# A helical minibinder against a TetR-type protein

The binder covers a patch of short helices and loops, where exposed aromatic side chains lie among charged and polar ones. This surface belongs to an HTH TetR-type domain-containing protein from Gammaproteobacteria.

Target sequence: MRKPKITRDELLVRCSNTFRKYGFHGTTMDMLASACDLTKATFYHHYSNKEELMKDVLLWTHEKIKHNLFSIAYDEKLEPNIRLELMGKKSKKLFQEDSIGCLMGVVAIDAAYTKADLMGPIRDFLDDWALALSHVFAIKFGEIEAKQIARQLVAEYEGAILMARIYNDATMIEKVTEKALMKLNAVAA

Starting binder, 65 residues: SIFKEIIAEIEAMMEEVKDEIQEVDSSGDDSEDAKQLVEDLVDIHFKLDDLKDVVEQLLAAEEAQ

Computed backbone of the complex, before any changes:
């Protein structure tokens, strides 16, 4: 009996989760087909090789997170501290669920020197995240300082997501957000 | 280096396997034998892609020295 056709979005989600668990080099096309509940032949007609699939997963993930997380920074109906709080909660949900971490971080560590073509999309993602956060902090700190704070905050989130995966402790992500909120809410020095 | 040569050979084999898959697909043959042949060819293609990845890692390690 034939299963319903998988959507492109559903296929990319399942592939992303598999790459998050095992890395680029640790994931095979057989594993990806199996993760999608597809025969190898059916999966092949979607993607015939792992590198092209990874490029699409990275770009798709960036667009999804841009609309679901980074966009919060630009919501003029929300006070800056509320934007940051919501972004923090969403980050925890997106990156710690099932303890499988951040796709961008996993691929960067695993494949930086073997797959240089994958680093461009990853840098674009990290830069967009920093830009979104800088918009929140610029309300208080001015443009130059806000960019510095945001770049460091992205580094702290990526480090915390890694640590949360290693120690199975999502509170490590929460602590980054709490520290950032204290900085945003502090009375000017 | 030998790893660049091996990668090129793997890519050539992958292209040949891809052409065979396309030939069977375009033939219109819906037999179980044709379906099994496509499954086997795709399995070979995926294993070649996995092997290419391994050799690319070896090449990257060599170039880092």
């Amino acid at each position: 009996m034939r299963k319903p056709k998988i959507t492109r979005d559903e296929l990319l989600v399942r592939c992303s989760n598999t790459f998050r668990k095992y890395g680029f080099h640790g994931t095979t096309m057989d594993m990806l087909a199996s993760a999608c509940d597809l025969t190898k032949a059916t999966f092949y007609h979607h993607y015939s090789n792992k590198e092209e699939l990874m490029k699409d997963v990275l770009l798709w993930t960036h667009e999804k997170i841009k609309h679901n997380l980074f966009s919060i920074a630009y919501d003029e109906k929300l006070e800056p501290n509320i934007r940051l709080e919501l972004m923090g909660k969403k980050s925890k949900k997106l990156f710690q669920e099932d303890s499988i971490g951040c796709l961008m971080g996993v691929v960067a560590i695993d494949a930086a020197y073997t797959k240089a073509d994958l680093m461009g999309p990853i840098r674009d993602f990290l830069d967009d995240w920093a830009l979104a956060l800088s918009h929140v902090f610029a309300i208080k700190f001015g443009e130059i300082e806000a960019k510095q704070i945001a770049r460091q905050l992205v580094a702290e989130y990526e480090g915390a997501i890694l640590m949360a995966r290693i120690y199975n402790d999502a509170t490590m992500i929460e602590k980054v957000t709490e520290k950032a909120l204290m900085k945003l809410n502090a009375v000017a020095a | 280096s030998i790893f660049k040569e091996i990668i090129a050979e793997i890519e050539a084999m992958m292209e040949e396997v891809k052409d065979e898959i396309q030939e069977v697909d375009s033939s219109g043959d819906d037999s179980e034998d044709a379906k099994q042949l496509v499954e086997d060819l795709v399995d070979i293609h995926f294993k070649l892609d996995d092997l290419k990845d391994v050799v690319e890692q070896l090449l990257a390690a060599e170039e880092a020295q």

The binder's second helix makes most of the contacts, running from the target's K40 and Y44 past H25 toward T114 and K115, while its first helix reaches the target's Y44 and H45. All structures are computed, and each verdict on binding is a prediction from a modeled interface score, with nothing measured.

Mutations always refer to the binder. Each variant is made from and compared with the reference, the best design so far, which changes only where stated.

## Around the target's Y44

V42->T is inferior by the score. The valine, on the second helix, packs against the target's K40, A41 and Y44, and threonine keeps those neighbors. The shapes are similar, so the cost may come from putting a hydroxyl where a methyl group sat.

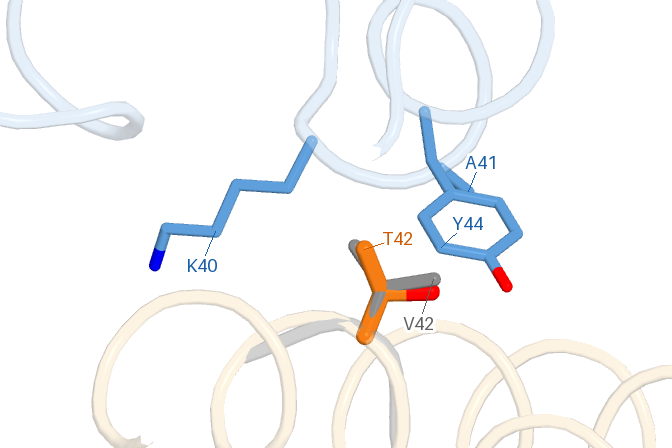
V42->T beside the target's K40, A41 and Y44, with the old side chain in gray, the new one in orange and target residues in blue. In every panel, a dashed line is a polar contact in that particular model; the text counts only contacts that most of the models share.

With I21->N, on the first helix, predicted binding is about unchanged. Isoleucine rests against the target's Y44, whereas asparagine only grazes it. This hydrophobic contact apparently contributes little in the starting design.

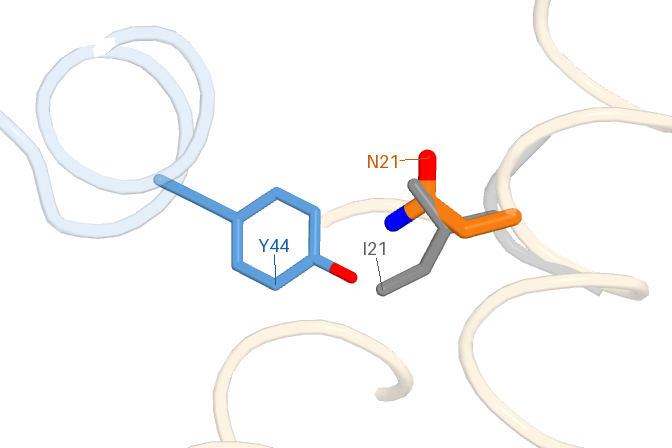
I21->N next to the target's Y44.

H45->L is predicted to weaken binding greatly. The binder's histidine lies against the target's Y44 and S48 and hydrogen-bonds to the S48 backbone. With leucine, the model cannot place the binder confidently. Both the flat ring and its hydrogen-bonding ability are gone, and either loss could matter.

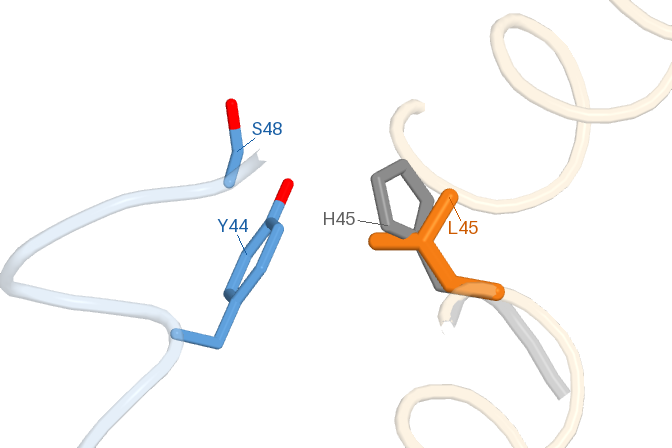
H45->L with the target's Y44 and S48.

## Along the second helix

The variant combining V38->W, D50->R and D53->L is far less likely to bind, by the model. In the reference, V38 skims the target's A41 and D50 touches its T28, while D53 hydrogen-bonds to the target's H25 and forms a salt bridge with its K50. No reliable pose emerges for the variant. Leucine cannot replace those polar bonds, but the two bulky additions may also be responsible.

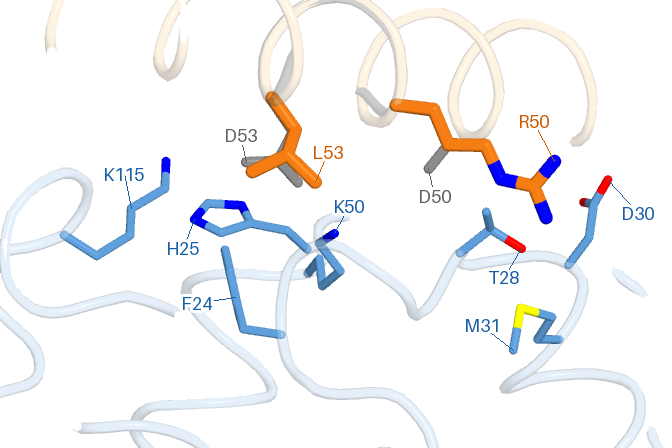
D53->L and D50->R near the target's H25, T28 and K50, with the two designs superimposed.

Together, D49->W, D53->F and A60->K are much inferior by the score. The original D49 contacts the target's N49 and hydrogen-bonds to its K50 backbone, and A60 sits against its T114. The variant's placement is uncertain. It again gives up D53's polar bonds, though with three side chains enlarged, no single cause can be assigned.

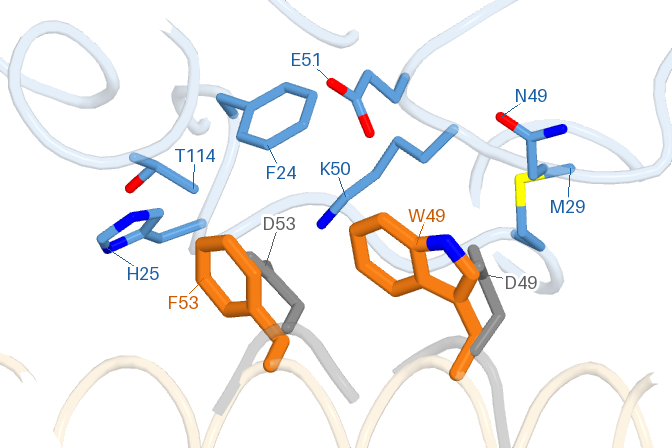
D53->F and D49->W near the target's H25, N49 and K50.

Combining K4->R, H45->F and D50->S is predicted to strengthen binding greatly, and this variant becomes the reference. Position 4, on the first helix, has no lasting target contact before or after. F45 keeps the packing against the target's Y44 and S48 without the hydrogen bond, and S50 has less contact with the target's T28 than aspartate had.

Elsewhere, the binder's F46 gains contact with the target's D30, D49 loses its contacts, and E56 no longer sits close to the target's like-charged E51. A less polar ring at 45 and one less acid near the target's D30 are both plausible benefits, but this variant cannot separate them.

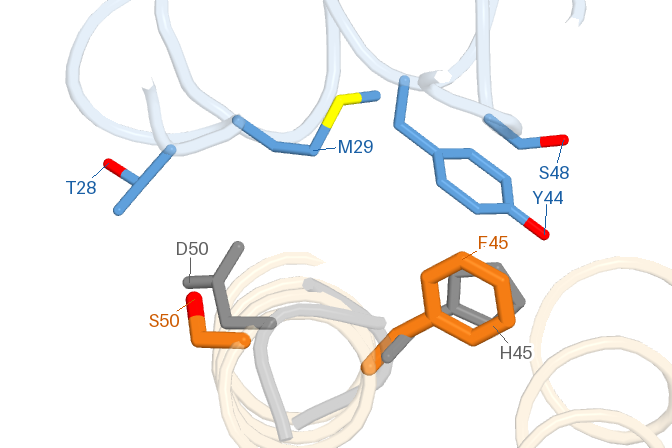
H45->F and D50->S with the target's T28, M29, Y44 and S48.

A60->W leaves the binder much less likely to bind, by the model. Alanine fits against the target's T114 near the end of the interface, and tryptophan yields no trustworthy pose. There may be too little room for so large a ring.

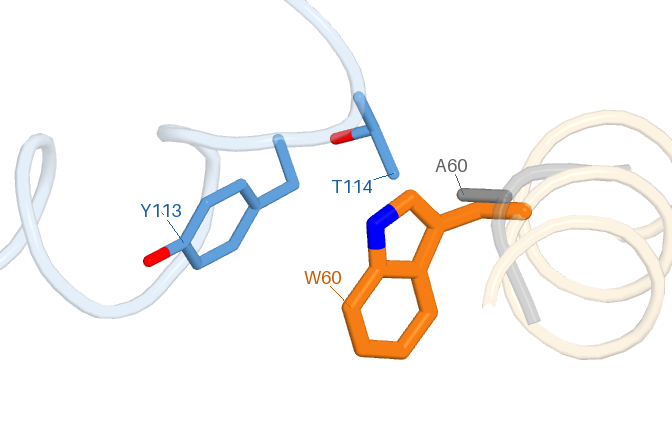
A60->W beside the target's Y113 and T114.

The set R4->K, S50->D and Q57->E is far inferior by the score. R4 has no stable target contact, S50 brushes the target's T28, and Q57 packs against its H25. The variant has no dependable placement. It restores two starting residues while keeping F45, so that phenylalanine does not secure the pose by itself. The two added negative charges are possible culprits.

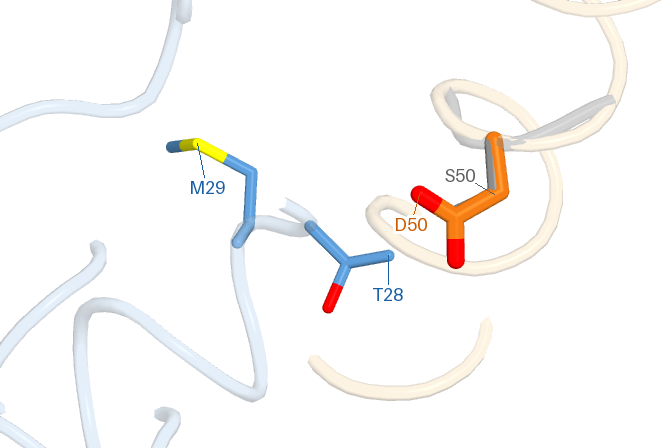
S50->D near the target's T28 and M29, with the two designs superimposed.

For F46->Y, the model predicts much weaker binding. The phenylalanine nestles among the target's M29, D30, K40 and Y44, and tyrosine leaves the pose unresolved. Only a hydroxyl is added, which suggests an enclosed site with no space or suitable partner for it.

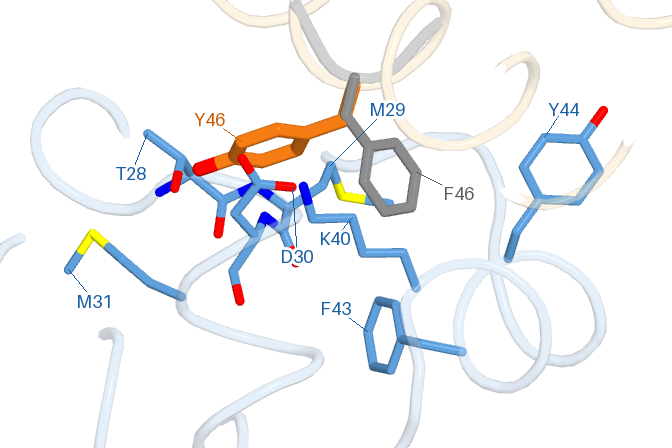
F46->Y among the target's M29, D30, K40, F43 and Y44, with the two designs superimposed.

## The first helix

D25->H makes binding far less likely, by the model. The aspartate hydrogen-bonds to the target's H45. In the variant, the binder adopts another pose, with the new histidine against the target's E79. The carboxylate probably helps hold the first helix at the original site.

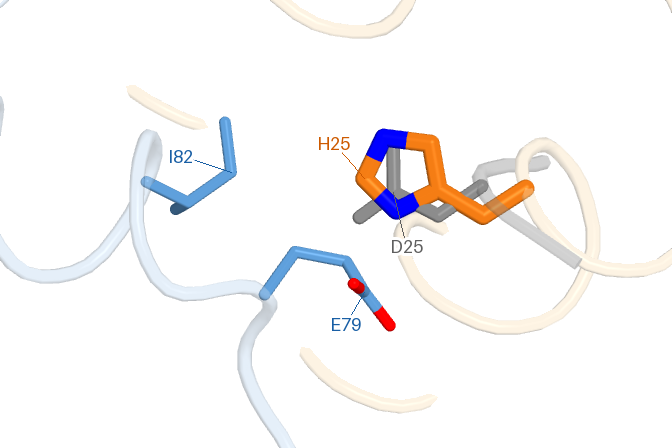
D25->H with the target's E79 and I82, with the two designs superimposed.

By the score, I21->K is greatly inferior. Lysine still packs against the target's Y44, but the binder's D25 loses its hydrogen bond to the target's H45. Since neutral asparagine is tolerated here in the starting design, charge or length seems the likelier problem than polarity. Lysine may compete for D25, one helical turn away.

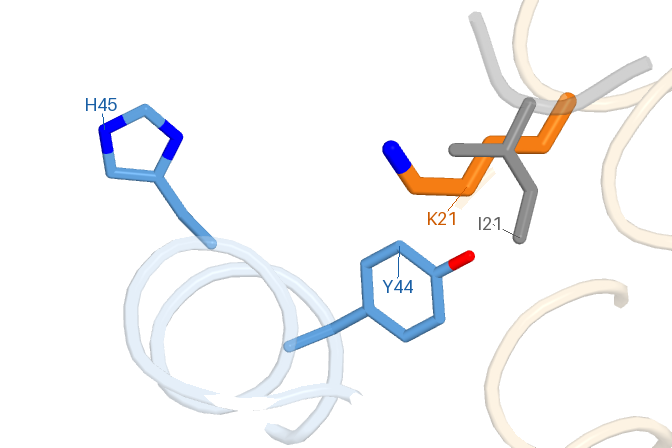
I21->K near the target's Y44 and H45.

## Facing the target's K40 to S48

E39->W is predicted to weaken binding sharply. The glutamate, early in the second helix, lies against the target's A41, and with tryptophan the model settles on no convincing arrangement. A bulky ring may fit poorly here, and the mutation also removes a negative charge near the target's K40.

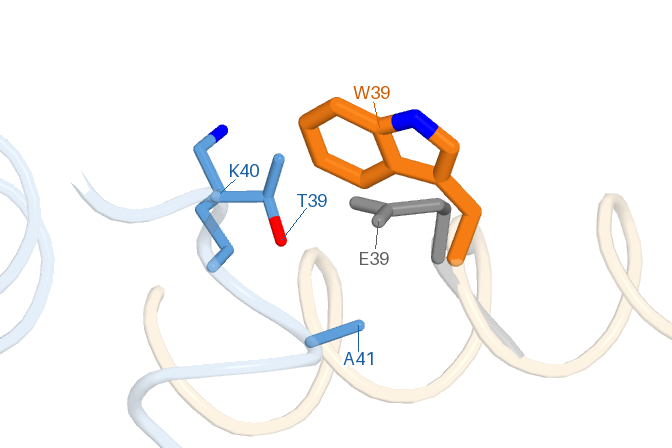
E39->W beside the target's T39, K40 and A41.

A variant carrying F45->L, E56->V and A60->Q is much less likely to bind, by the model. It gives up the ring against the target's Y44 and S48, removes the salt bridge to its K115, and enlarges the residue facing its T114. The resulting pose is unreliable. This agrees with the earlier leucine at 45, although all three mutations could contribute.

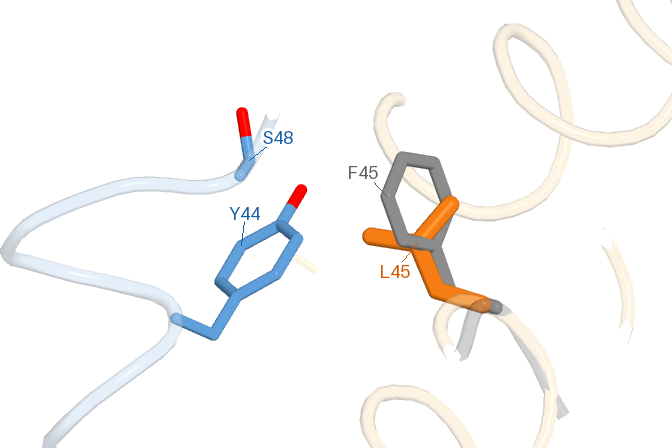
F45->L with the target's Y44 and S48, with the two designs superimposed.

With V42->I, predicted binding weakens greatly. Valine contacts the target's K40, A41 and Y44, but the binder now relocates and isoleucine meets the target's E85, L86 and K89. One extra carbon appears to be more than the original site can accommodate.

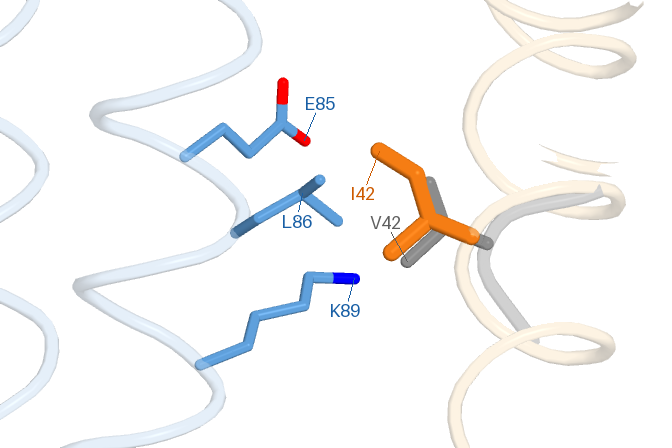
V42->I with the target's E85, L86 and K89, with the two designs superimposed.

F45->M proves inferior by the score. Methionine keeps contact with the target's Y44 but loses S48. New contacts, from the binder's D49 to the target's N49 and from Q57 to the target's T114, do not compensate. Taken with the leucine variants, this suggests that a flat aromatic ring suits the surface better than a nonaromatic chain.

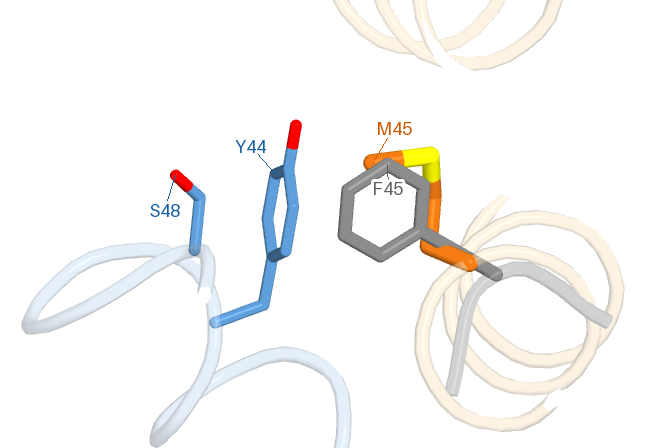
F45->M beside the target's Y44 and S48.

Making K18->L, E39->Y and S50->W together is predicted to weaken binding substantially. The old residues lie near the target's Y44, A41 and T28, respectively. The binder shifts to another pose, where L18 grazes the target's E10, V13 and R14, Y39 packs against its E63, K64 and H67, and W50 hydrogen-bonds to its D98. Added bulk may disfavor the original site, but no mutation is isolated.

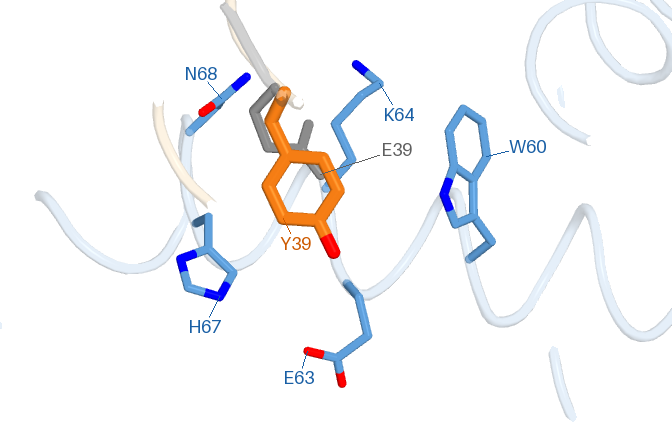
E39->Y with the target's E63, K64 and H67, with the two designs superimposed.

V42->A is superior by the score and becomes the reference. Alanine keeps contact with the target's K40 and Y44, while the binder's V38 takes over the packing against A41. The binder's E39 also gains packing against the target's K40 and a hydrogen bond to its backbone. A small side chain seems to let the helix settle closer, consistent with the poorer results for the branched threonine and isoleucine.

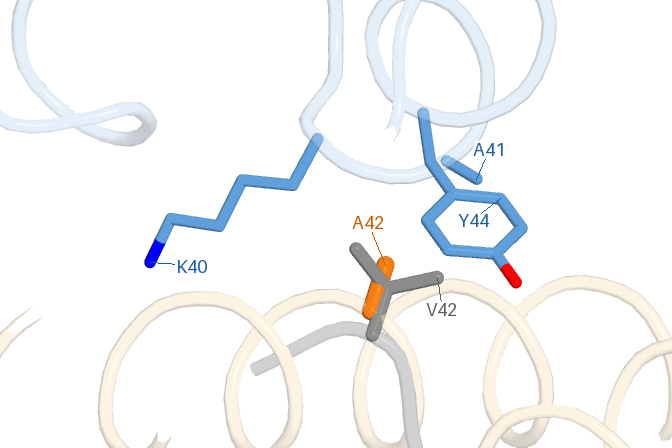
V42->A with the target's K40, A41 and Y44.

With V38->A, D43->F and Q57->D, the binder is far less likely to bind, by the model. These mutations remove the packing against the target's A41, the salt bridge to its K40 and the contact with its H25. In the altered pose, A38 and F43 have no consistent partners, and D57 pairs with the target's K93. Any of the three losses could matter.

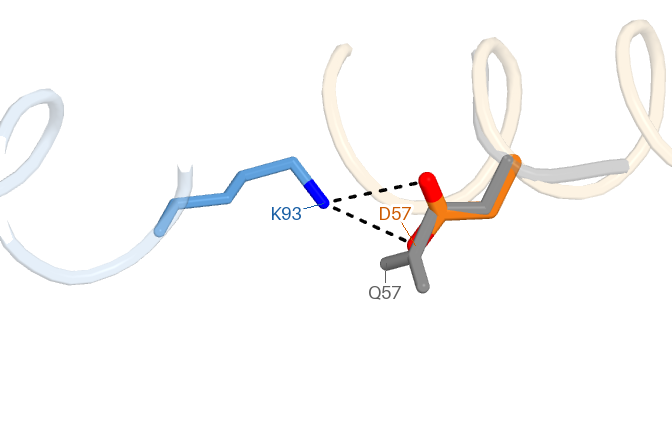
Q57->D with the target's K93, with the two designs superimposed.

## What the target wants from a binder

The best design carries K4->R, V42->A, H45->F and D50->S. It is far superior to the start by the score, and its interface is predicted with confidence.

Final sequence: SIFREIIAEIEAMMEEVKDEIQEVDSSGDDSEDAKQLVEDLADIFFKLDSLKDVVEQLLAAEEAQ

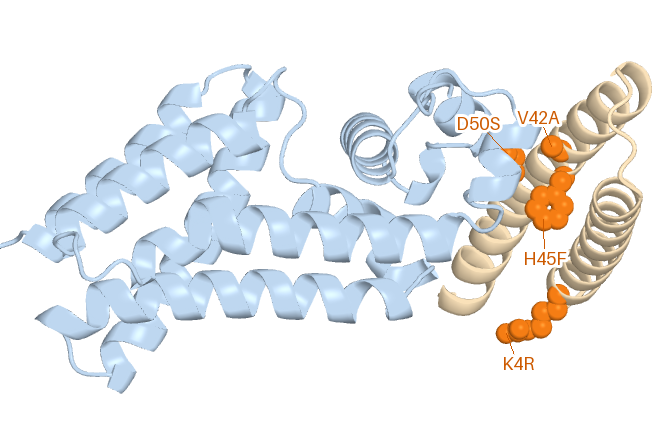
The final complex, with the target in pale blue, the binder in pale orange and side chains that differ from the start as orange spheres.

The predictions favor a compact nonpolar core around the target's Y44. On the binder, that means a small alanine at 42, an aromatic ring at 45, and phenylalanine at 46, reaching the target's M29 and F43.

Polar contacts surround this core. The binder's D25 hydrogen-bonds to the target's H45, and E39 to the backbone of its K40 and A41; replacing either acid with a ring is disfavored. The binder's D43, K47, D53 and E56 form salt bridges with the target's D30 or a lysine: K47 with D30, D43 with K40, D53 with K50 and E56 with K115. Its V38 packs against the target's A41, and D53 and Q57 meet the target's H25. These contacts, like the small serine at binder position 50, are reasonable to keep, though none is tested alone.

The predictions argue against branched side chains at binder position 42, leucine or methionine at 45, tyrosine at 46, lysine at 21, and tryptophan at 39 or 60. Overall, they favor a close fit with well-placed polar partners over added hydrophobic bulk.